# Nanobody substitutions at the interface with a DUF1488 protein

The target was a DUF1488 domain-containing protein from *Herbaspirillum*.

Target sequence: MHTSRIKFFKGFQIEVTVTSFGVHFYSFTNIRRLTKISAAGGESIFSEWIDQRARSCAMAFQNAFERAHTEIEKHEMHG

Starting nanobody, numbered sequentially along the chain: QVQLQESGGGLVQAGDSLRLSCTTSGSTSSIRVWGWFRQAPGEEREFGASILYNGDTDYADSVKGRFTISRDNAKNTVYLQMNSLKAEDTAVYYCAAVTVGRYDRIKVSTYWGQGTQVTVSS

Predicted starting complex, target first:
């Protein structure tokens, strides 16, 4: 099946879901900025997906959150 | 929903090559990983190869160097080129796809084809 974690960084929500497929673990990361509050949650004005592969579940999560932090930093720089 | 249909299986001799095809239909834009698995009689289904949406590939050690997975986005088709076939490659070959979507939370689903028989005689 799959395991998910949610973290927040600089006003972005980072949701990572990891699943096994074959001999590896795949992470599917969604980065979104939440700018609206409602009973069902926020509506995003920014959303990005990042897919990665790793040899273990722990590495899949670690790599996914590290990559998400990097992408958020790049987005904030507007460089 | 995603549907997968394998084709290209058959009876071949050891040393021959064979190319399997897996055509996908339905919500194909949600697929993030494709794979080929195989199952020999009396065995558990085992991984053969995978390809991510970004093009990254992976292979089981038993087929590395002999099999190649590739994808044609325009045709919604994934291929498994099998070279230097051996008797131990005899199996039913299954295509699989992993879809990723989001409503409230990320949802991951895995879909399987019906399989295509590959028989390698010596």
């Amino acid at each position: 099946m799959h395991t998910s974690r949610i973290k927040f960084f600089k006003g972005f929500q980072i949701e990572v879901t990891v699943t096994s497929f074959g001999v590896h673990f795949y992470s599917f990361t969604n980065i979104r900025r939440l700018t609206k509050i409602s009973a069902a949650g926020g509506e995003s004005i920014f959303s990005e997906w990042i897919d990665q592969r790793a040899r273990s579940c722990a590495m899949a999560f670690q790599n996914a959150f590290e990559r998400a932090h990097t992408e958020i930093e790049k987005h904030e720089m507007h460089g | 929903q995603v549907q997968l249909q394998e084709s290209g299986g058959g009876l071949v001799q050891a040393g021959d090559s064979l190319r399997l095809s897996c055509t996908t239909s339905g919500s194909t834009s949600s697929i993030r990983v494709w794979g080929w698995f195989r199952q020999a009689p009396g065995e558990e289904r085992e991984f053969g190869a995978s390809i991510l949406y970004n093009g990254d590939t992976d292979y089981a050690d038993s087929v590395k160097g002999r099999f190649t997975i590739s994808r044609d986005n325009a045709k919604n088709t994934v291929y498994l080129q099998m070279n230097s076939l051996k008797a131990e490659d005899t199996a039913v070959y299954y295509c699989a796809a992993v879809t990723v979507g989001r409503y409230d939370r990320i949802k991951v689903s895995t879909y399987w084809g019906q399989g295509t028989q590959v028989t390698v005689s010596s």

All structures and outcomes below were computed predictions, and none was measured in an experiment.

## 1. V33I+T57Q

V33I+T57Q was predicted to strengthen binding and became the parent sequence. In CDR1, I33 lay against target F21, Y26 and F28, as valine had. In CDR2, Q57 formed a backbone hydrogen bond to target R53, which threonine had only grazed. Either fuller packing on the aromatic patch or the new bond may have helped.

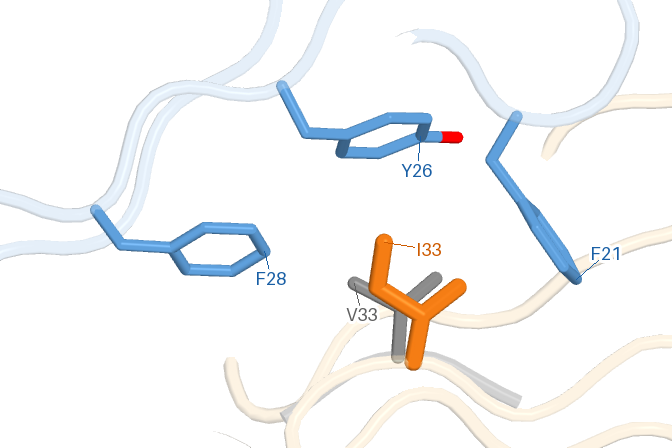
V33I beside target F21, Y26 and F28, with the old side chain gray, the new one orange and target residues blue. The close-ups each come from a single predicted structure, whose polar contacts are dashed; the discussion ignores those that don't recur across predictions.

## 2. N54G+G101R

N54G+G101R left predicted binding about the same and was not kept. N54 in CDR2 had only brushed target D51, and G101 in CDR3 target W49. Neither replacement made a lasting contact, suggesting that these positions contributed little.

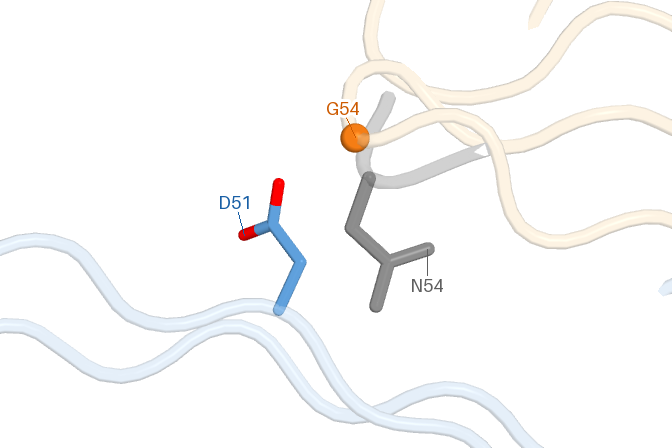
N54G shown with target D51.

## 3. S50M

The modelled interface deteriorated with S50M, which was discarded. This CDR2 serine had rested against target F21 and hydrogen-bonded to target Y26. Methionine touched both rings but lost the bond, and binder L52 lost contact with target D51. A small hydroxyl probably suited this site better than a long nonpolar chain.

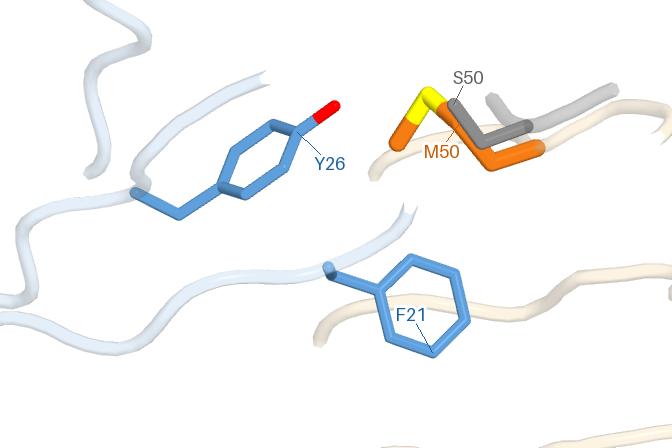
S50M beside target F21 and Y26.

## 4. T28I+L52T

The T28I+L52T mutant was expected to be a weaker binder, so the parent sequence stood. CDR1 position 28 had no stable target contact before or after. In CDR2, T52 kept leucine's contact with target Y26 but not with D51. Binder V108 also left target F28, while binder D104 gained a backbone hydrogen bond to target R32. This mutant alone could not assign the decline to either substitution.

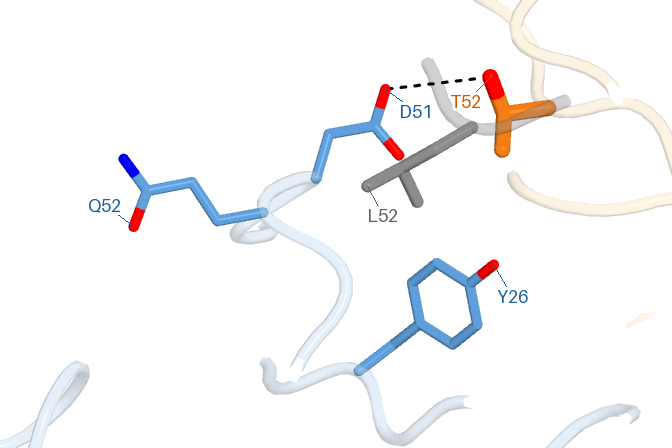
L52T shown with target Y26, D51 and Q52.

## 5. Y53R

The predicted effect of Y53R was neutral, and the parent sequence was retained. The CDR2 tyrosine had scarcely reached target D51, and arginine found no steady partner despite its complementary charge. Small shifts elsewhere, including a hydrogen bond from binder R102 to target Q13, brought no net gain.

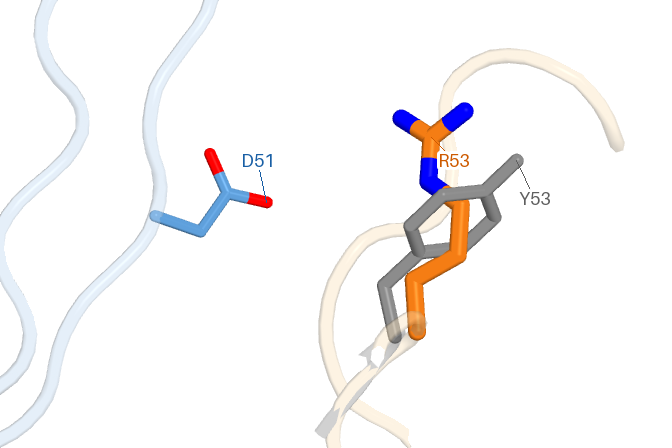
Y53R shown with target D51.

## 6. R32Y+V100Y

R32Y+V100Y was less likely to bind, by the model, and was dropped. Binder R32 in CDR1 had packed against target F28 and formed a salt bridge with D51, whereas tyrosine touched target I50 instead. In CDR3, Y100 kept target F28 but exchanged packing on W49 for a hydrogen bond to E48. Binder R102 likewise left target W49 and paired with E48. The new polar contacts apparently did not offset the losses, though neither substitution was isolated.

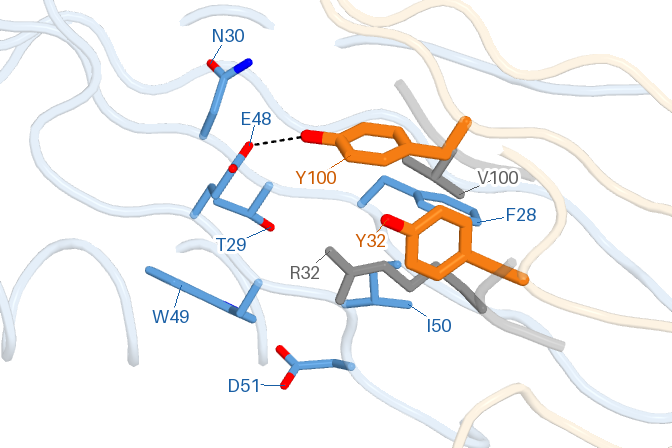
R32Y+V100Y shown with target F28, E48, W49, I50 and D51.

## 7. D104W

D104W made no appreciable difference to predicted binding and was not adopted. The CDR3 aspartate had lacked a stable contact, and tryptophan gained a backbone hydrogen bond to target R32. Its large ring found no packing partner, however, and binder I106 lost contact with target W49.

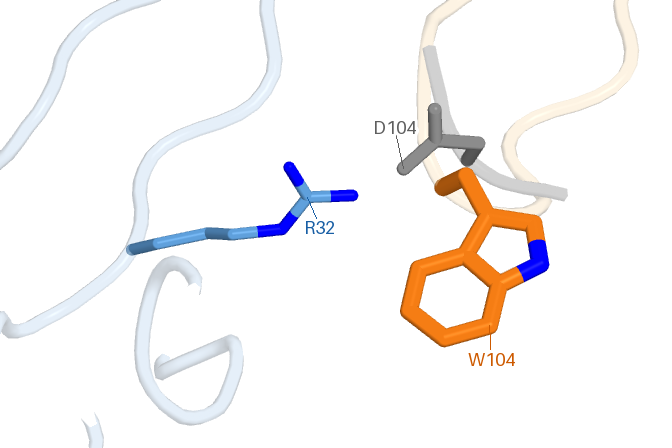
D104W beside target R32.

## 8. R32S

R32S was predicted to weaken binding and was set aside. Serine lost the salt bridge to target D51 and only skimmed target F28. This single substitution suggested that binder position 32 needed arginine's reach and charge to span the aromatic surface and meet the carboxylate.

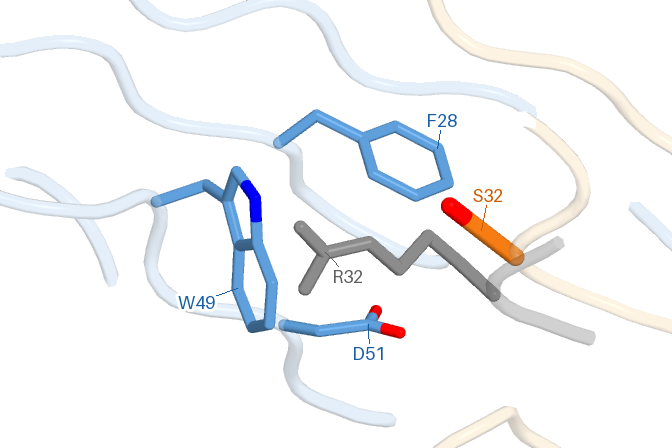
R32S shown with target F28, W49 and D51.

## 9. R32K+I33V

For R32K+I33V, the predicted effect was negative, and neither substitution was kept. Lysine preserved the charge but held neither target F28 nor D51. V33 retained target F21 while losing Y26 and F28, and binder R102 and I106 both left target W49. Valine had reached the whole aromatic patch in the starting design, so lysine may have unsettled CDR1.

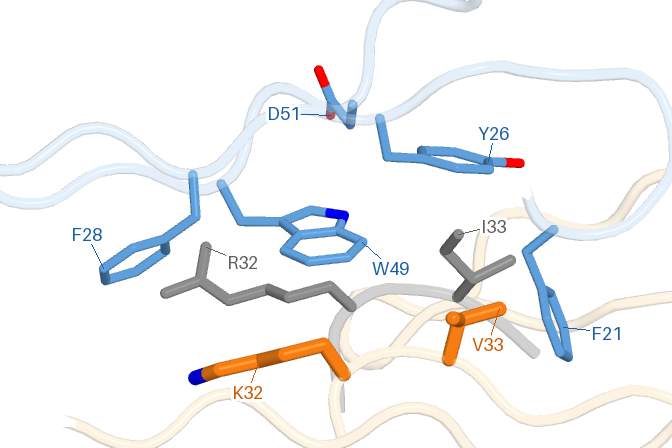
R32K+I33V shown with target F21, Y26, F28, W49 and D51.

## 10. A96V

The A96V mutant was expected to bind about as well as the parent sequence, which stayed in place. At the base of CDR3, alanine and valine both touched target F21, and framework F47 of the binder now reached that ring too. The site appeared to accept a slightly larger nonpolar group without benefiting from it.

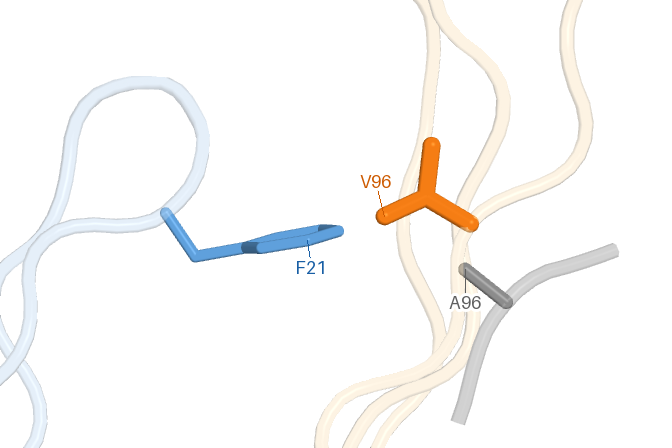
A96V beside target F21.

## 11. I33F

With I33F, the modelled interface deteriorated sharply, and isoleucine was retained. Phenylalanine still contacted target F21, Y26 and F28, but other contacts gave way: binder L52 lost target D51, binder Q57 its bond to target R53, and binder V100 its packing on target W49. The bulky, rigid ring probably crowded the patch and displaced the neighbouring loops.

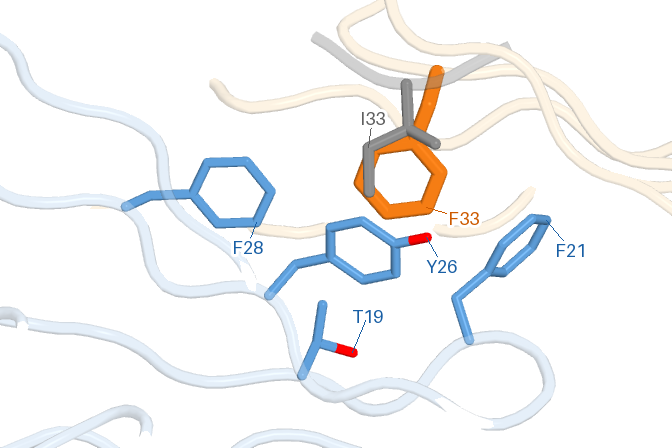
I33F shown with target T19, F21, Y26 and F28.

## 12. L52T

L52T alone was expected to give a stronger binder and entered the parent sequence. Threonine stayed against target Y26, although leucine's contact with target D51 and the bond from binder Q57 to target R53 disappeared. A smaller, more polar residue may have been preferable near the carboxylate, but no new contact explained the gain. The comparison with mutant 4 implicated T28I in that earlier decline, even though it had no steady target contact.

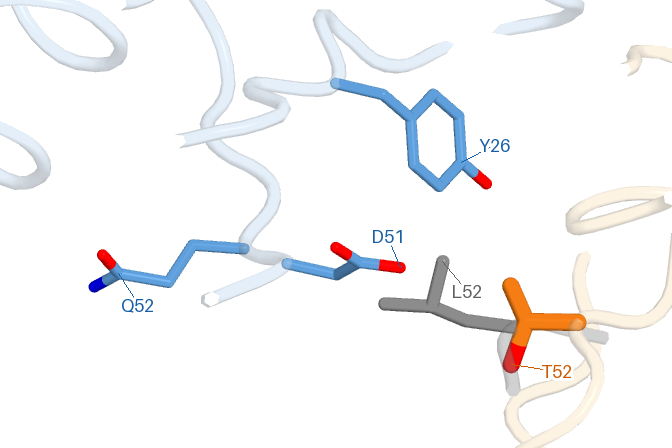
L52T shown with target Y26, D51 and Q52.

## 13. Y53R+R102L

The modelled interface improved with Y53R+R102L, and both substitutions were carried forward. Binder position 53 remained without a steady partner. In CDR3, R102 had formed a salt bridge with target E15 but also sat close to the positively charged target R32. Leucine gave up target E15 and N30 while keeping the packing on R32 and W49, and binder R105 gained packing on target E15. Because Y53R had been neutral on the earlier parent sequence, relief of charge repulsion by R102L was the likelier cause.

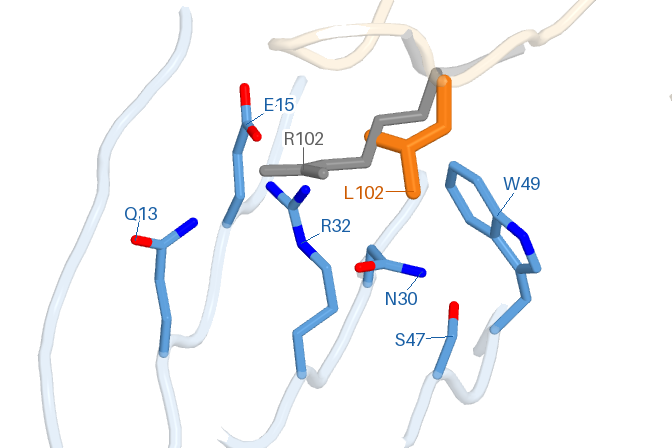
R102L shown with target E15, N30, R32 and W49.

## 14. S30N+T110Y

By the model, S30N+T110Y was about as likely to bind as the parent sequence, and it was not kept. CDR1 position 30 made no lasting contact with either side chain. In CDR3, Y110 hydrogen-bonded to target T19 where threonine had lacked a partner. Binder V108 lost its packing on target T17 and T19, which may have cancelled that gain.

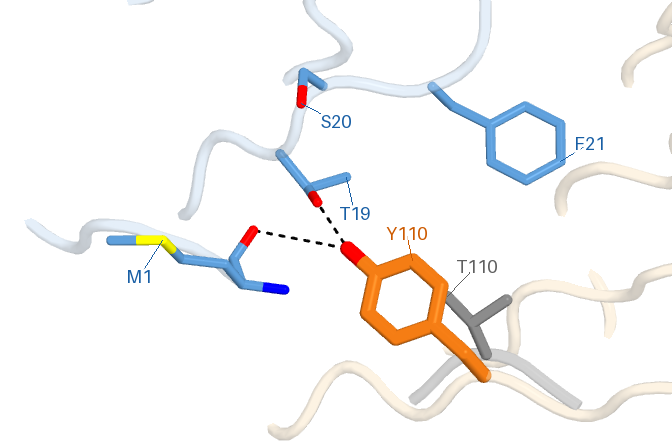
T110Y shown with target M1, T19, S20 and F21.

## 15. A96N+I106L

A96N+I106L had a negative predicted effect and was discarded. N96 still touched target F21 but placed a polar amide against the ring. Further along CDR3, L106 kept the backbone hydrogen bond to target E15 and the packing on E15, T17 and W49, but lost N30. Binder V108 also left target T19 and F28. Either the added polarity or the altered branching could have been responsible.

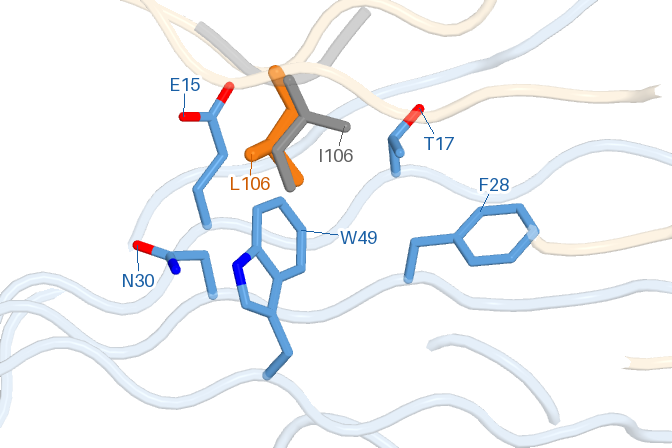
I106L shown with target E15, T17, F28, N30 and W49.

## 16. R105K

R105K was expected to yield a weaker binder, so arginine stayed. This CDR3 residue had packed against target I6 and E15 and formed a salt bridge with the latter, whereas lysine only brushed target E15 and R32. The salt bridge from binder R32 to target D51 was lost as well. Charge alone seemed insufficient, perhaps because lysine lacked arginine's reach and broad guanidinium group.

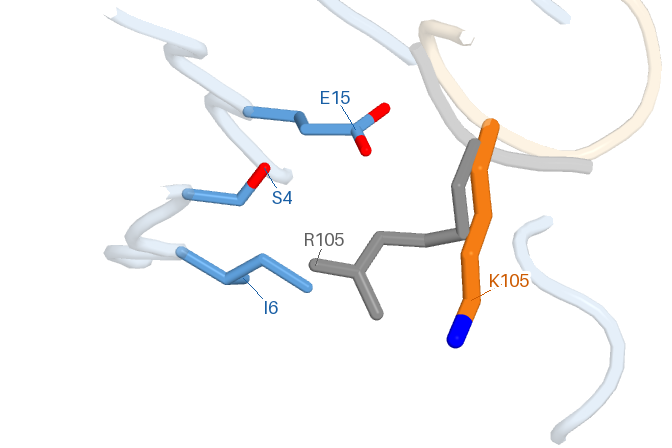
R105K shown with target S4, I6 and E15.

## 17. R32N+L102R

R32N+L102R was predicted to weaken binding and was not adopted. Binder N32 kept target F28, lost W49 and replaced the salt bridge to D51 with a hydrogen bond. Binder R102 touched target W49 but lost leucine's packing on target R32. Both changes agreed with earlier trends at these positions, although their effects could not be separated.

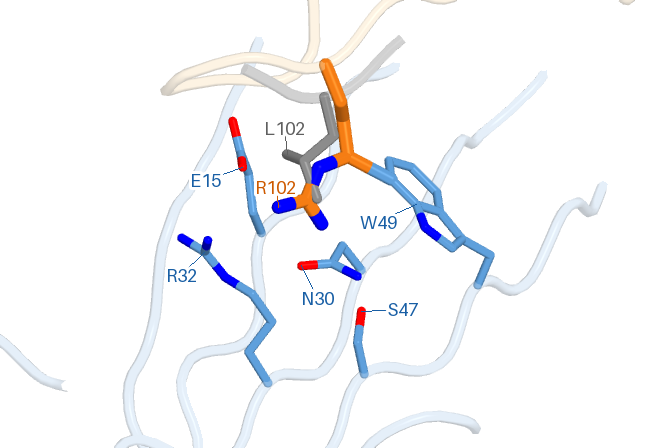
L102R shown with target E15, N30, R32 and W49.

## Final design and predicted preferences

The best design was V33I+L52T+Y53R+T57Q+R102L. It had a confidently modelled interface and was expected to be a far stronger binder than the starting nanobody.

Final sequence: QVQLQESGGGLVQAGDSLRLSCTTSGSTSSIRIWGWFRQAPGEEREFGASITRNGDQDYADSVKGRFTISRDNAKNTVYLQMNSLKAEDTAVYYCAAVTVGLYDRIKVSTYWGQGTQVTVSS

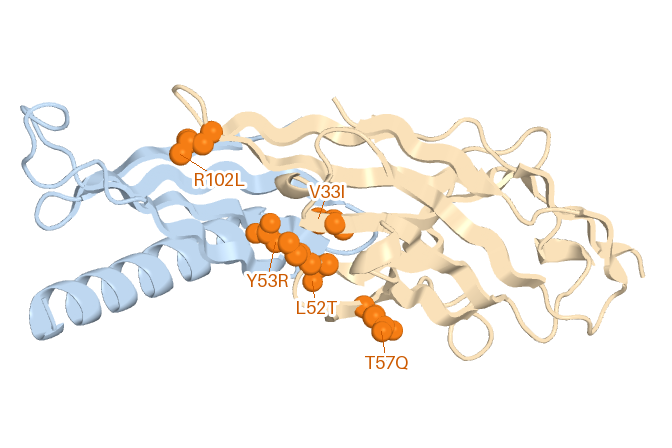
The final complex, with the target pale blue, the binder pale orange and side chains that differ from the start as orange spheres.

The predictions favored modestly sized nonpolar side chains over the target's aromatic strand residues F21, Y26, F28 and W49. Binder I33, A96, V98, V100, I106 and V108 supplied this cover, with the small polar S50 and T52 alongside. Arginine was preferred at binder positions 32 and 105, where it paired with target D51 and E15, respectively. An uncharged leucine appeared to suit binder position 102, next to target R32 and W49.

The predictions disfavored an aromatic ring at binder position 33, methionine at 50 and replacement of either salt-bridging arginine, including by lysine. Adding hydrogen bonds at the margins, through binder positions 104 or 110, brought no predicted benefit when existing packing was lost at the same time.